A nanobody against an RNA-binding protein from Nitrospirota

The starting design was a nanobody of 116 residues, set mainly against the strands of an RNA-binding protein from Nitrospirota. The target sequence may represent just one domain of that protein.

Target: MCDLKAYVRKNGSEREELLLESVNQVRSEGDEVILRNLFGEEVRVRGLVREVSLVKSRLVVEQV

Starting nanobody: QVQLVESGGGLVRTGGSLRLSCAASGSDVGIGVAKWYRQAPGLQREWIATILNEEVISYASSVEGRFTGSRENEETVYLYLNNLEPEDTAVYYCEVIMRGEEEKYWGQGTQVTVSS

A model of the two together, with the target as the first chain:
């Protein structure tokens, strides 16, 4: 079962902010990444997925 | 130690408006992400909004267009409730993760009651 933590990082920044836990769906619509978790929360970030690690149970979206 | 206080609830008539606030204190850092939930009697807690910054804000479909989240400053987040209906009656909770952390903090909630 996917259970990823989704972090957001601004372009050019090293700092990541934890945005959403228990993410089980990731999709793109135009210039947005849409993240949905097990509890029905859905967050949209204009940006790109830069990292997905199933071993580390994390993904990173770089905000444009 | 971090303390989180929700406020701004009250009794309003159908069509009315309220501003809820979520204030964090007791930390050297500010709020990273804030989330709003509500729970009506006999129902499961419902996610309604997530606020990271002015460009990353999302709403549940049940409240989109009527509720607006904003960040006042590093320690305070608002949720504006407009065109309230009796179905919006609930205790509203704020959940935060402080900047650079992963631990969640919750307040005790603030009651919103919408009468006809």
């Amino acid at each position: 079962m996917c259970d990823l933590k989704a972090y957001v990082r601004k372009n050019g920044s090293e700092r990541e902010e934890l945005l959403l836990e228990s993410v089980n769906q990731v999709r793109s619509e135009g210039d947005e990444v849409i993240l949905r978790n097990l509890f029905g929360e859905e967050v949209r970030v204009r940006g790109l997925v830069r990292e997905v690690s199933l071993v580390k149970s994390r993904l990173v979206v770089e905000q444009v | 130690q971090v303390q989180l206080v929700e406020s701004g609830g009250g009794l309003v008539r159908t069509g009315g408006s309220l501003r809820l606030s979520c204030a964090a204190s007791g930390s050297d850092v500010g709020i990273g992400v804030a989330k709003w939930y509500r729970q009506a009697p006999g129902l499961q807690r419902e996610w309604i909004a997530t606020i990271l910054n002015e460009e990353v804000i999302s709403y549940a479909s049940s409240v989109e267009g009527r509720f607006t989240g904003s960040r006042e400053n590093e320690e305070t987040v608002y949720l504006y409730l407009n065109n309230l209906e009796p179905e919006d009656t609930a205790v509203y909770y704020c959940e935060v993760i402080m900047r650079g952390e992963e631990e969640k903090y919750w307040g005790q909630g603030t009651q919103v009651t919408v009468s006809s």

All structures and outcomes described here came from computer prediction, and none was measured in an experiment. Residues are numbered sequentially along each chain, without an antibody numbering scheme.

In CDR1, the nanobody's Lys35 formed a salt bridge with the target's Glu41 and a hydrogen bond to the backbone of its Leu19. Framework residue Trp47 also lay against Glu41. CDR2 covered the target's Val8, Leu19, Val43 and Val45 and made hydrogen bonds to its Gln63 and the backbone of its Arg44. CDR3 reached the target's Lys5, Tyr7, Glu17, Leu18 and Glu21. Each variant was made from the best design so far, the incumbent, and compared with it. Replaced residues always belong to the nanobody.

The first variant had histidine in place of Arg99, a CDR3 residue that rested against the target's Glu17. It ranked higher and became the incumbent. His99 kept that contact and added a hydrogen bond to Glu17. Elsewhere, the nanobody's Val33 met the target's Leu19, its Leu52 shifted from Leu19 to Glu17, and its Asn53 bonded to the target's Gln63. The benefit may have come from this wider settling as much as from histidine itself.

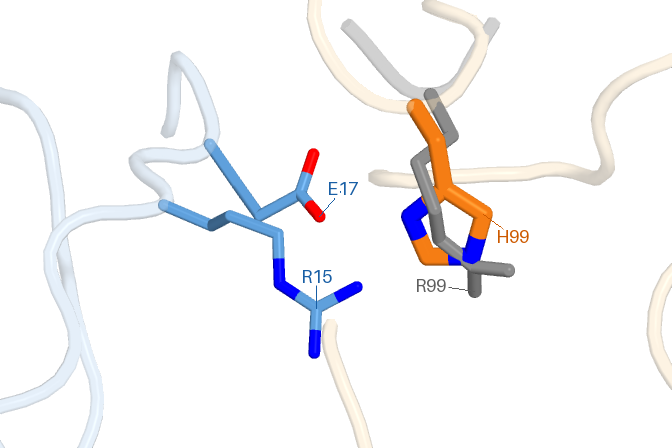
Histidine in place of Arg99 near the target's Arg15 and Glu17, with the old side chain gray, the new one orange and target residues blue. Only one of the repeated predictions is pictured each time, with dashes for its possible hydrogen bonds; the text follows the consensus of the predictions, so the two can differ.

Next came threonine in place of Val56 in CDR2, with alanine in place of Glu101 in CDR3. Val56 had packed against the target's Val45 and Gln63, while Glu101 only grazed its Leu18. The pair was predicted to bind better, and both replacements were kept. Thr56 held on to Val45 and hydrogen-bonded to Gln63, as the nanobody's Glu55 ceased to do so; Ala101 stayed peripheral. Threonine has valine's shape but carries a hydroxyl, which plausibly suits this half-polar spot, although neither replacement was tested alone.

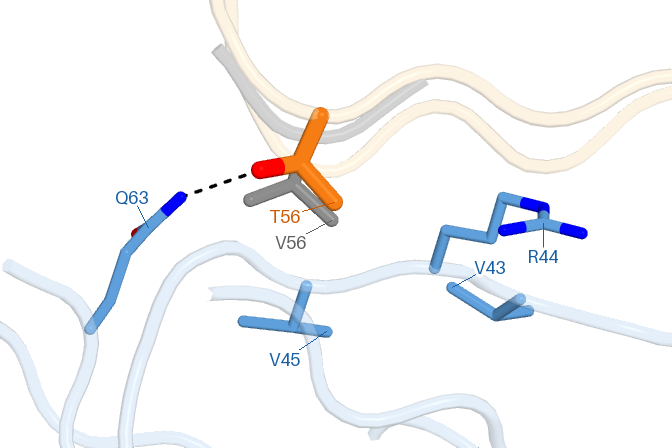
Threonine in place of Val56, with the target's Val43, Arg44, Val45 and Gln63.

Methionine in place of Lys35 was then combined with tryptophan in place of Glu102. Lys35 had engaged the target's Glu41 and Leu19 backbone. Glu102, in CDR3, had paired with the target's Lys5, hydrogen-bonded to its Tyr7 and lain against Tyr7 and Leu18. This variant ranked far lower, and no reliable complex was predicted. Two salt bridges had been removed at once, and either loss might have been responsible.

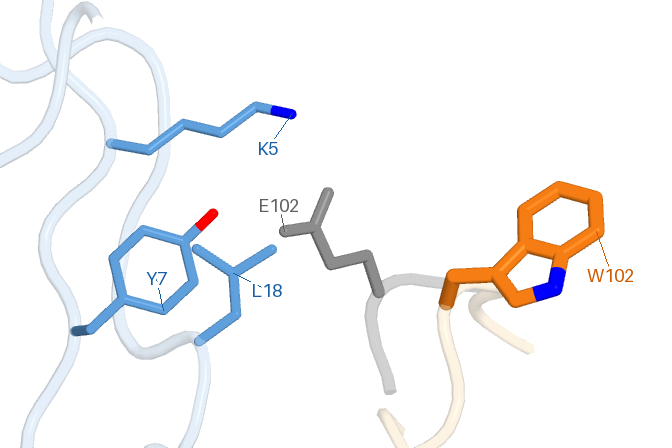
Tryptophan in place of Glu102, overlaid on the incumbent's pose, with the target's Lys5, Tyr7 and Leu18.

Another variant carried leucine in place of Gly100, whose backbone in CDR3 hydrogen-bonded to the target's Glu17. It was expected to be a weaker binder. Leu100 preserved the bond and packed against the target's Arg15, but neighboring His99 lost its own contact with Arg15. The leucine seems to have traded one contact for another, perhaps also costing the loop the flexibility of glycine.

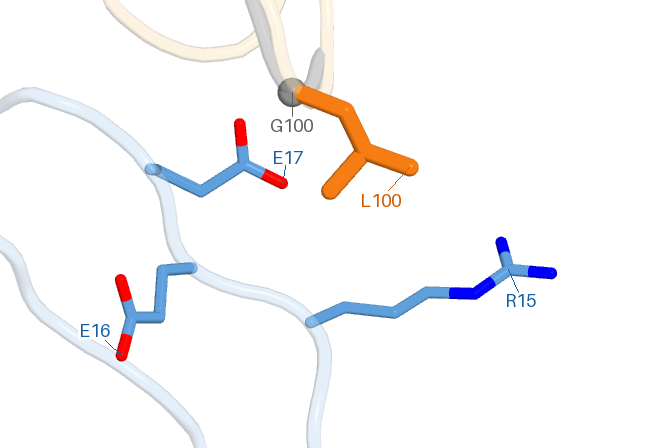
Leucine in place of Gly100, with the target's Arg15, Glu16 and Glu17.

Phenylalanine was tried in place of Leu52, a CDR2 residue lying against the target's Val8 and Glu17. The design ranked lower. Phe52 kept both contacts and also reached the target's Gln63, but the arrangement around the target's Glu41 changed. The nanobody's Tyr37 gained a hydrogen bond to it, while Trp47 and Thr50 lost theirs and Lys35 no longer packed against it. The larger ring may have nudged the whole nanobody out of its better seating.

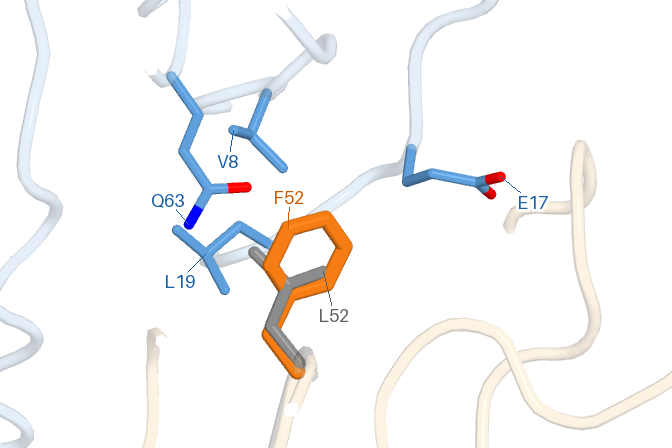
Phenylalanine in place of Leu52, with the target's Val8, Glu17, Leu19 and Gln63.

Serine in place of Leu52 came with glutamine in place of Thr56. The leucine had touched the target's Val8 and Glu17, and the threonine its Val45 and Gln63. Predicted binding was far worse. Ser52 merely brushed the target's Leu19. Gln56 packed against the target's Val45 and Arg46 and bonded to the Arg46 backbone, and both it and the nanobody's Asn53 now lacked hydrogen bonds to Gln63. Uncovering Val8 and releasing Gln63 could each have contributed.

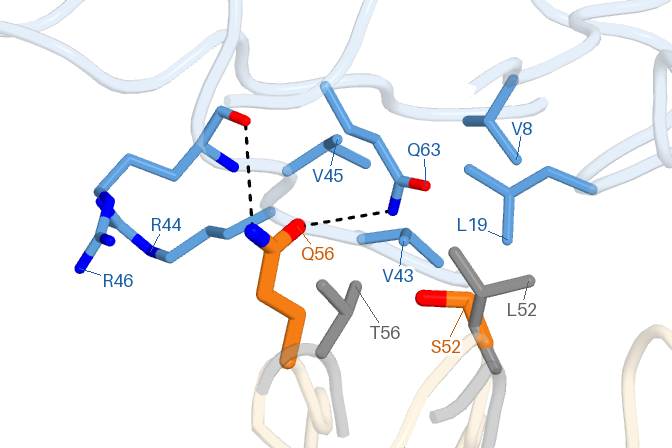
Serine in place of Leu52 and glutamine in place of Thr56, with target residues including Val8, Leu19, Val45, Arg46 and Gln63.

The next variant put valine in place of Lys35 and tyrosine in place of Lys104. Lys35 had bound the target's Glu41 and Leu19 backbone, and Lys104, in CDR3, had formed a salt bridge with its Glu21. The variant was predicted to bind far more weakly and had no dependable placement. Both replacements withdrew a positive charge from beside a glutamate, a likely cost that could not be divided between them.

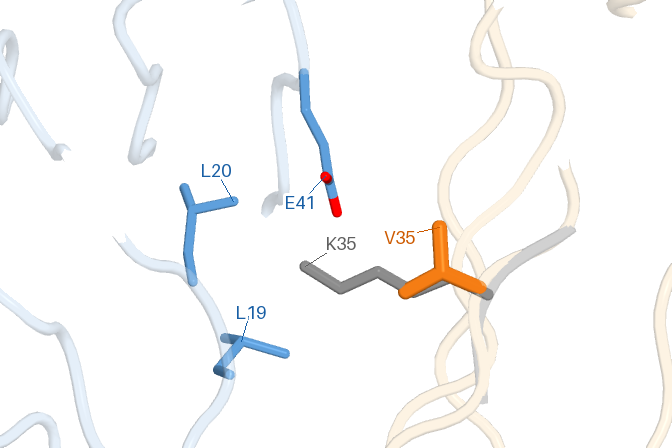
Valine in place of Lys35, overlaid on the incumbent's pose, with the target's Leu19, Leu20 and Glu41.

Within CDR2, arginine in place of Thr50 was paired with asparagine in place of Leu52. Thr50 had hydrogen-bonded to the target's Glu41 and rested on its Val43, while Leu52 met its Val8 and Glu17. The result ranked far below the incumbent, with the binding geometry uncertain. A long charged side chain and a polar amide were probably poor covers for the two valines, though their separate effects remained unknown.

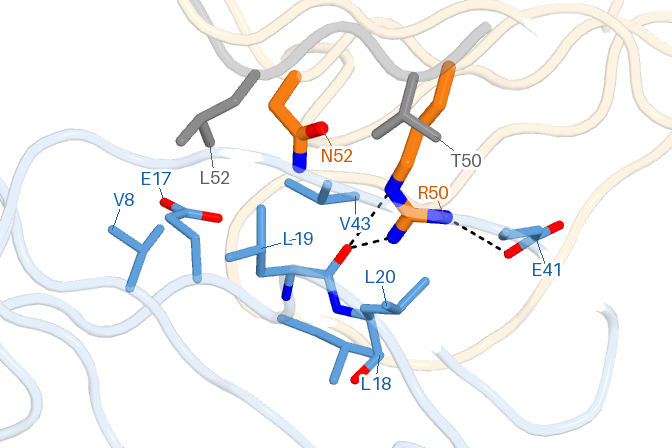
Arginine in place of Thr50 and asparagine in place of Leu52, with target residues including Val8, Glu17, Glu41 and Val43.

Aspartate in place of Asn53 was combined with arginine in place of Ile97. Asn53, in CDR2, had hydrogen-bonded to the target's Gln63, and Ile97, in CDR3, had packed against its Leu18. This variant was predicted to bind more tightly and became the incumbent. Each new residue kept the old contact and added a salt bridge, Asp53 with the target's Lys10 and Arg97 with its Glu21. The nanobody's Glu102 slipped off Leu18. Matching nearby charges while preserving existing contacts probably explained the gain, which belonged to the pair.

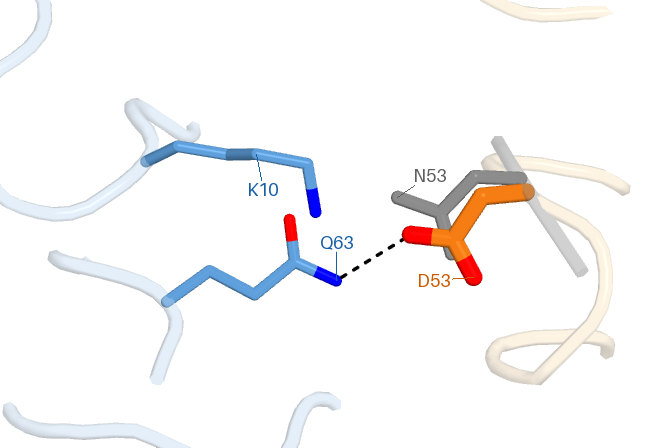
Aspartate in place of Asn53, with the target's Lys10 and Gln63.

Lysine in place of Leu52 followed, together with threonine in place of Asp53. In the new incumbent, Leu52 lay against the target's Val8, and Asp53 held its Lys10 and Gln63. The variant was expected to be a much weaker binder, and no convincing pose emerged. It put a positive charge beside a hydrophobic residue and removed the partner of Lys10, either of which could have been damaging.

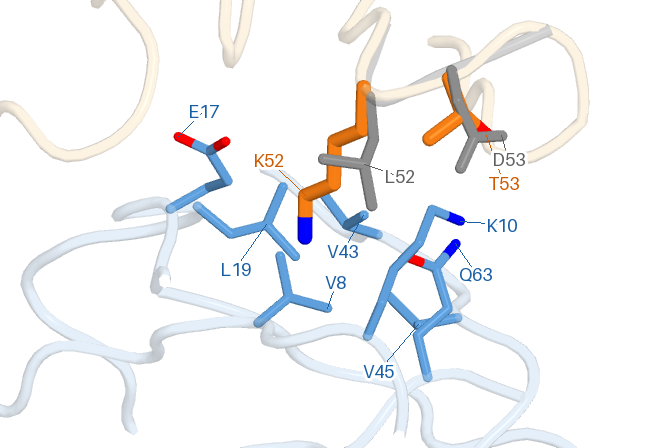
Lysine in place of Leu52 and threonine in place of Asp53, overlaid on the incumbent's pose, with target residues including Val8, Lys10 and Gln63.

Another variant had aspartate in place of Glu55 and arginine back in place of His99. Glu55, in CDR2, had no consistent contact, whereas His99 packed against the target's Arg15 and Glu17 and hydrogen-bonded to the latter. The ranking was essentially unchanged, and the incumbent stayed. Asp55 likewise found no steady partner, and Arg99 touched only Arg15. New contacts from the nanobody's Trp47 to the target's Glu42, and from its Glu102 to Leu18, may have compensated. Histidine's hydrogen bond thus appeared dispensable in this setting.

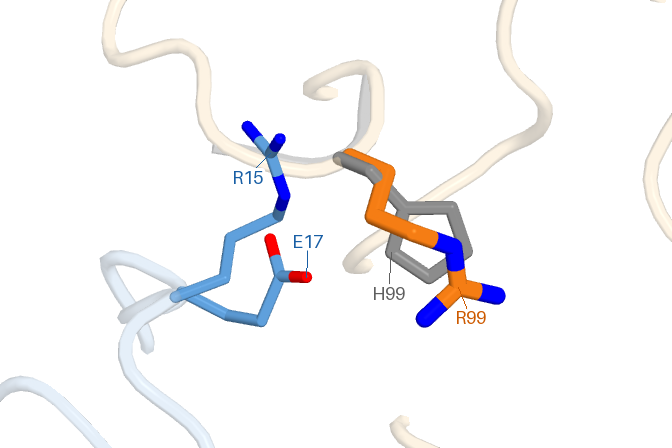
Arginine in place of His99, with the target's Arg15 and Glu17.

Tyrosine in place of Ser58 was tried with lysine in place of His99. Ser58, in CDR2, had sat against the target's Val43 and bonded to the backbone of its Arg44; His99 had met its Arg15 and Glu17. The variant ranked far lower and could not be placed with confidence. Since position 99 had tolerated arginine, the bulky tyrosine next to the target's backbone was the likelier cause, though this was not isolated.

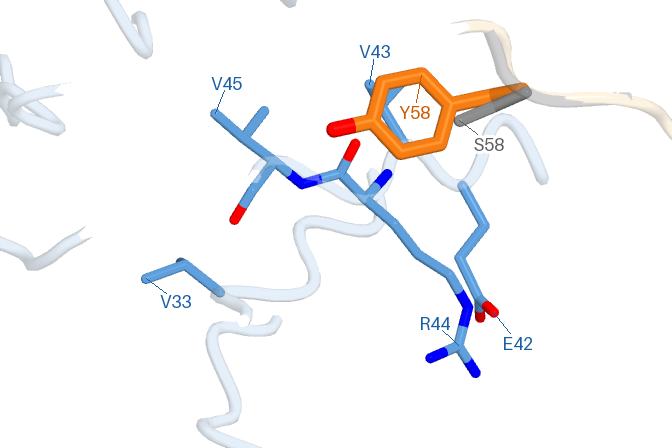
Tyrosine in place of Ser58, overlaid on the incumbent's pose, with target residues including Glu42, Val43, Arg44 and Val45.

Phenylalanine in place of Lys35 was a single replacement, at the residue linking the target's Glu41 and Leu19 backbone. It was predicted to bind far worse. Phe35 packed against the target's Leu20 and Glu41, and the nanobody's Tyr37, Trp47 and Thr50 gained contacts with Glu41 or Glu42. However, both of the lysine's polar bonds vanished, as did the salt bridge from Lys104 to the target's Glu21 and the packing of Glu102 on its Tyr7. Extra packing apparently could not substitute for the charged amino group, consistent with the methionine and valine variants.

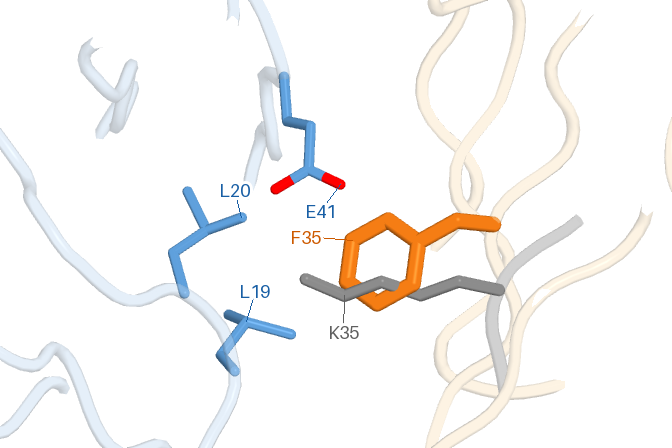
Phenylalanine in place of Lys35, with the target's Leu19, Leu20 and Glu41.

Glutamate then stood alone in place of Ser58, which had contacted the target's Val43 and Arg44 backbone. This design fell far down the ranking and lacked a trustworthy pose. A longer, charged side chain probably could not fit where serine's small hydroxyl approached the strand, and the target's nearby Glu42 may have added repulsion.

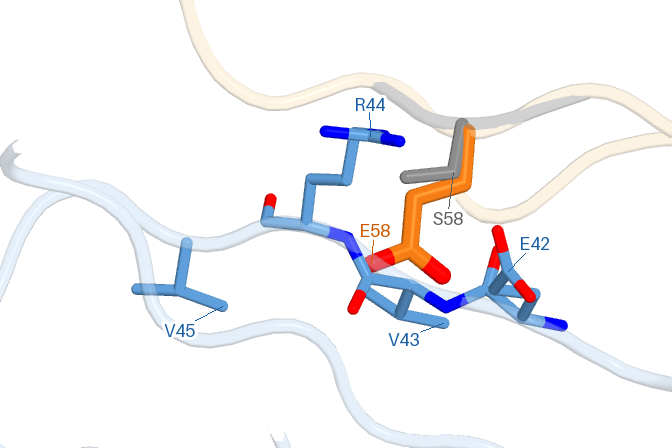
Glutamate in place of Ser58, with the target's Glu42, Val43, Arg44 and Val45.

In CDR1, aspartate was put in place of Gly32, which only skimmed the target's Glu17. The variant was expected to bind far more weakly, with no well-defined complex. So faint a contact did not explain the drop. Aspartate may have repelled Glu17, or the loop may have needed a shape that glycine allows.

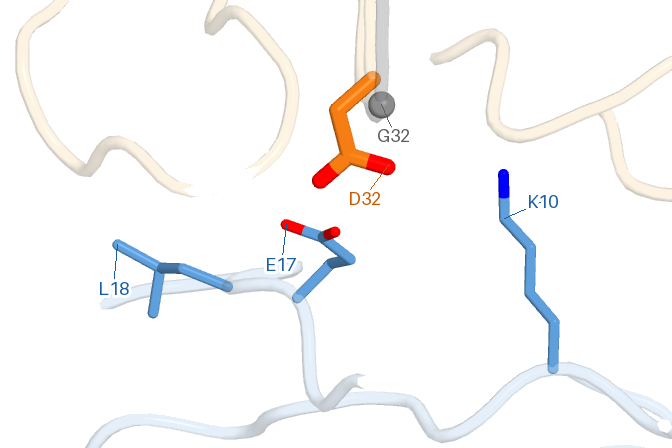
Aspartate in place of Gly32, with the target's Lys10, Glu17 and Leu18.

Tyrosine in place of Leu52 was combined with arginine in place of Ser58. The old residues had covered the target's Val8 and Val43 respectively, with Ser58 also bonded to its Arg44 backbone. The pair ranked much lower, and its position on the target was unresolved. Both replacements added bulk where a larger residue had already fared poorly on its own, so crowding at either site was plausible.

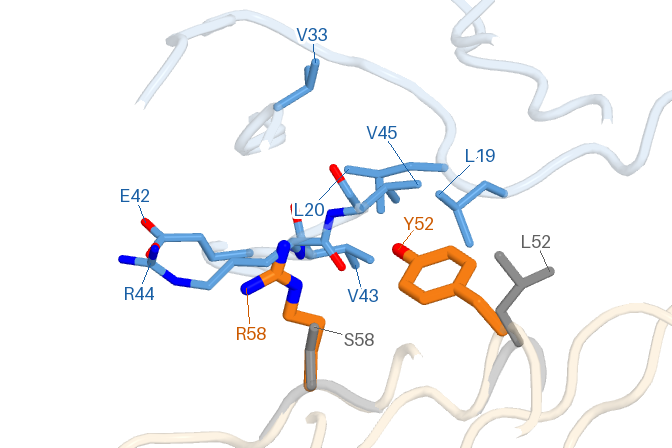
Tyrosine in place of Leu52 and arginine in place of Ser58, overlaid on the incumbent's pose, with target residues including Leu19, Val43 and Arg44.

Aspartate in place of Gly32 appeared again, now with arginine in place of Lys104. Gly32 had been just within reach of the target's Glu17, and Lys104 had paired with its Glu21. Predicted binding was far worse, again without a reliable pose. Asp32 alone had done as much, so the variant showed only that Arg104 did not rescue it.

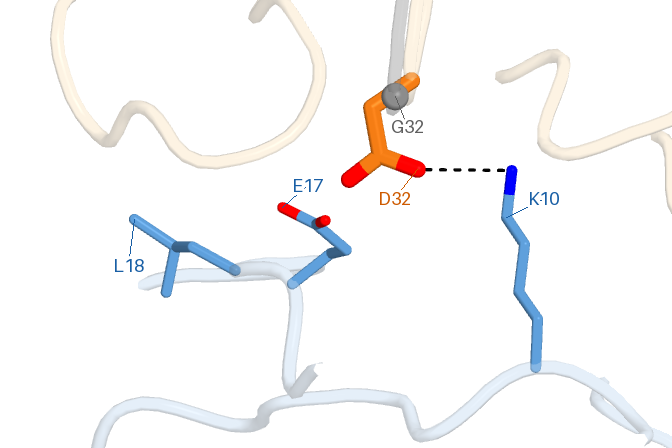
Aspartate in place of Gly32, shown beside the target's Lys10, Glu17 and Leu18.

Aspartate was also tried in place of Val33, the CDR1 residue resting on the target's Leu19. It ranked far lower and yielded no credible binding arrangement. Pressing a carboxylate against leucine would strip away its water without supplying a partner, and the target's Glu17 was close enough to make the charge still less welcome.

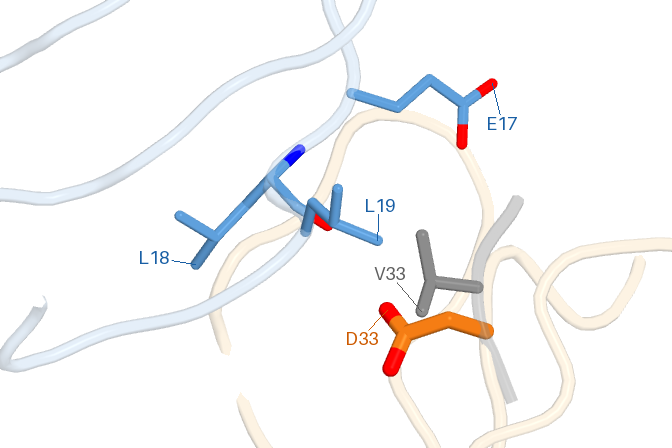
Aspartate in place of Val33, with the target's Glu17, Leu18 and Leu19.

The best design overall was therefore the incumbent carrying Asp53, Thr56, Arg97, His99 and Ala101. It ranked far higher than the starting design, and its interface was predicted with confidence.

Final nanobody: QVQLVESGGGLVRTGGSLRLSCAASGSDVGIGVAKWYRQAPGLQREWIATILDEETISYASSVEGRFTGSRENEETVYLYLNNLEPEDTAVYYCEVRMHGAEEKYWGQGTQVTVSS

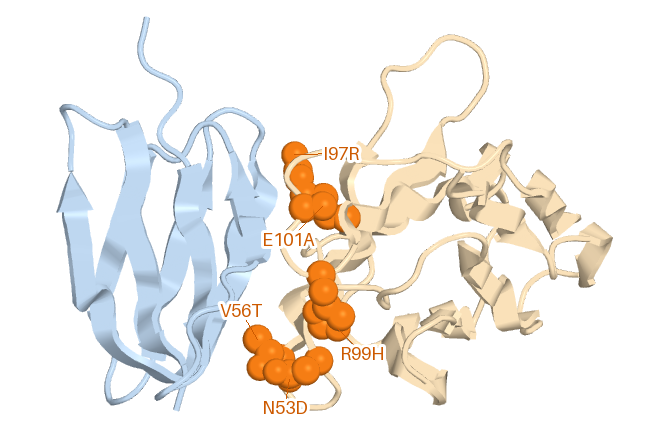
The whole final complex, with the target pale blue, the nanobody pale orange and the side chains that differ from the start as orange spheres.

Against this target, the predictions favored compact side chains over the hydrophobic strand residues, with matched charges around them. The nanobody's Val33 covered the target's Leu19, Leu52 its Val8, Thr50 and Ser58 its Val43, and Thr56 its Val45. Ser58 and Thr56 also supplied hydrogen bonds, to the target's Arg44 backbone and Gln63 respectively.

Among the charges, the nanobody's Lys35 had the clearest support, serving both the target's Glu41 and its Leu19 backbone. The favored design also set acidic Asp53 and Glu102 opposite the target's Lys10 and Lys5, and basic Arg97 and Lys104 opposite its Glu21, although these positions were only varied in pairs. Position 99 appeared to accept histidine or arginine, and glycine was preferred to the alternatives tried at 32 and 100.

The predictions disfavored a hydrophobic residue at 35, an acid at 32 or 33, a larger or charged side chain at 58, and an aromatic ring at 52; every variant with a polar residue at 52 also ranked far lower. The replacements they favored generally kept an existing contact and added a polar partner within easy reach.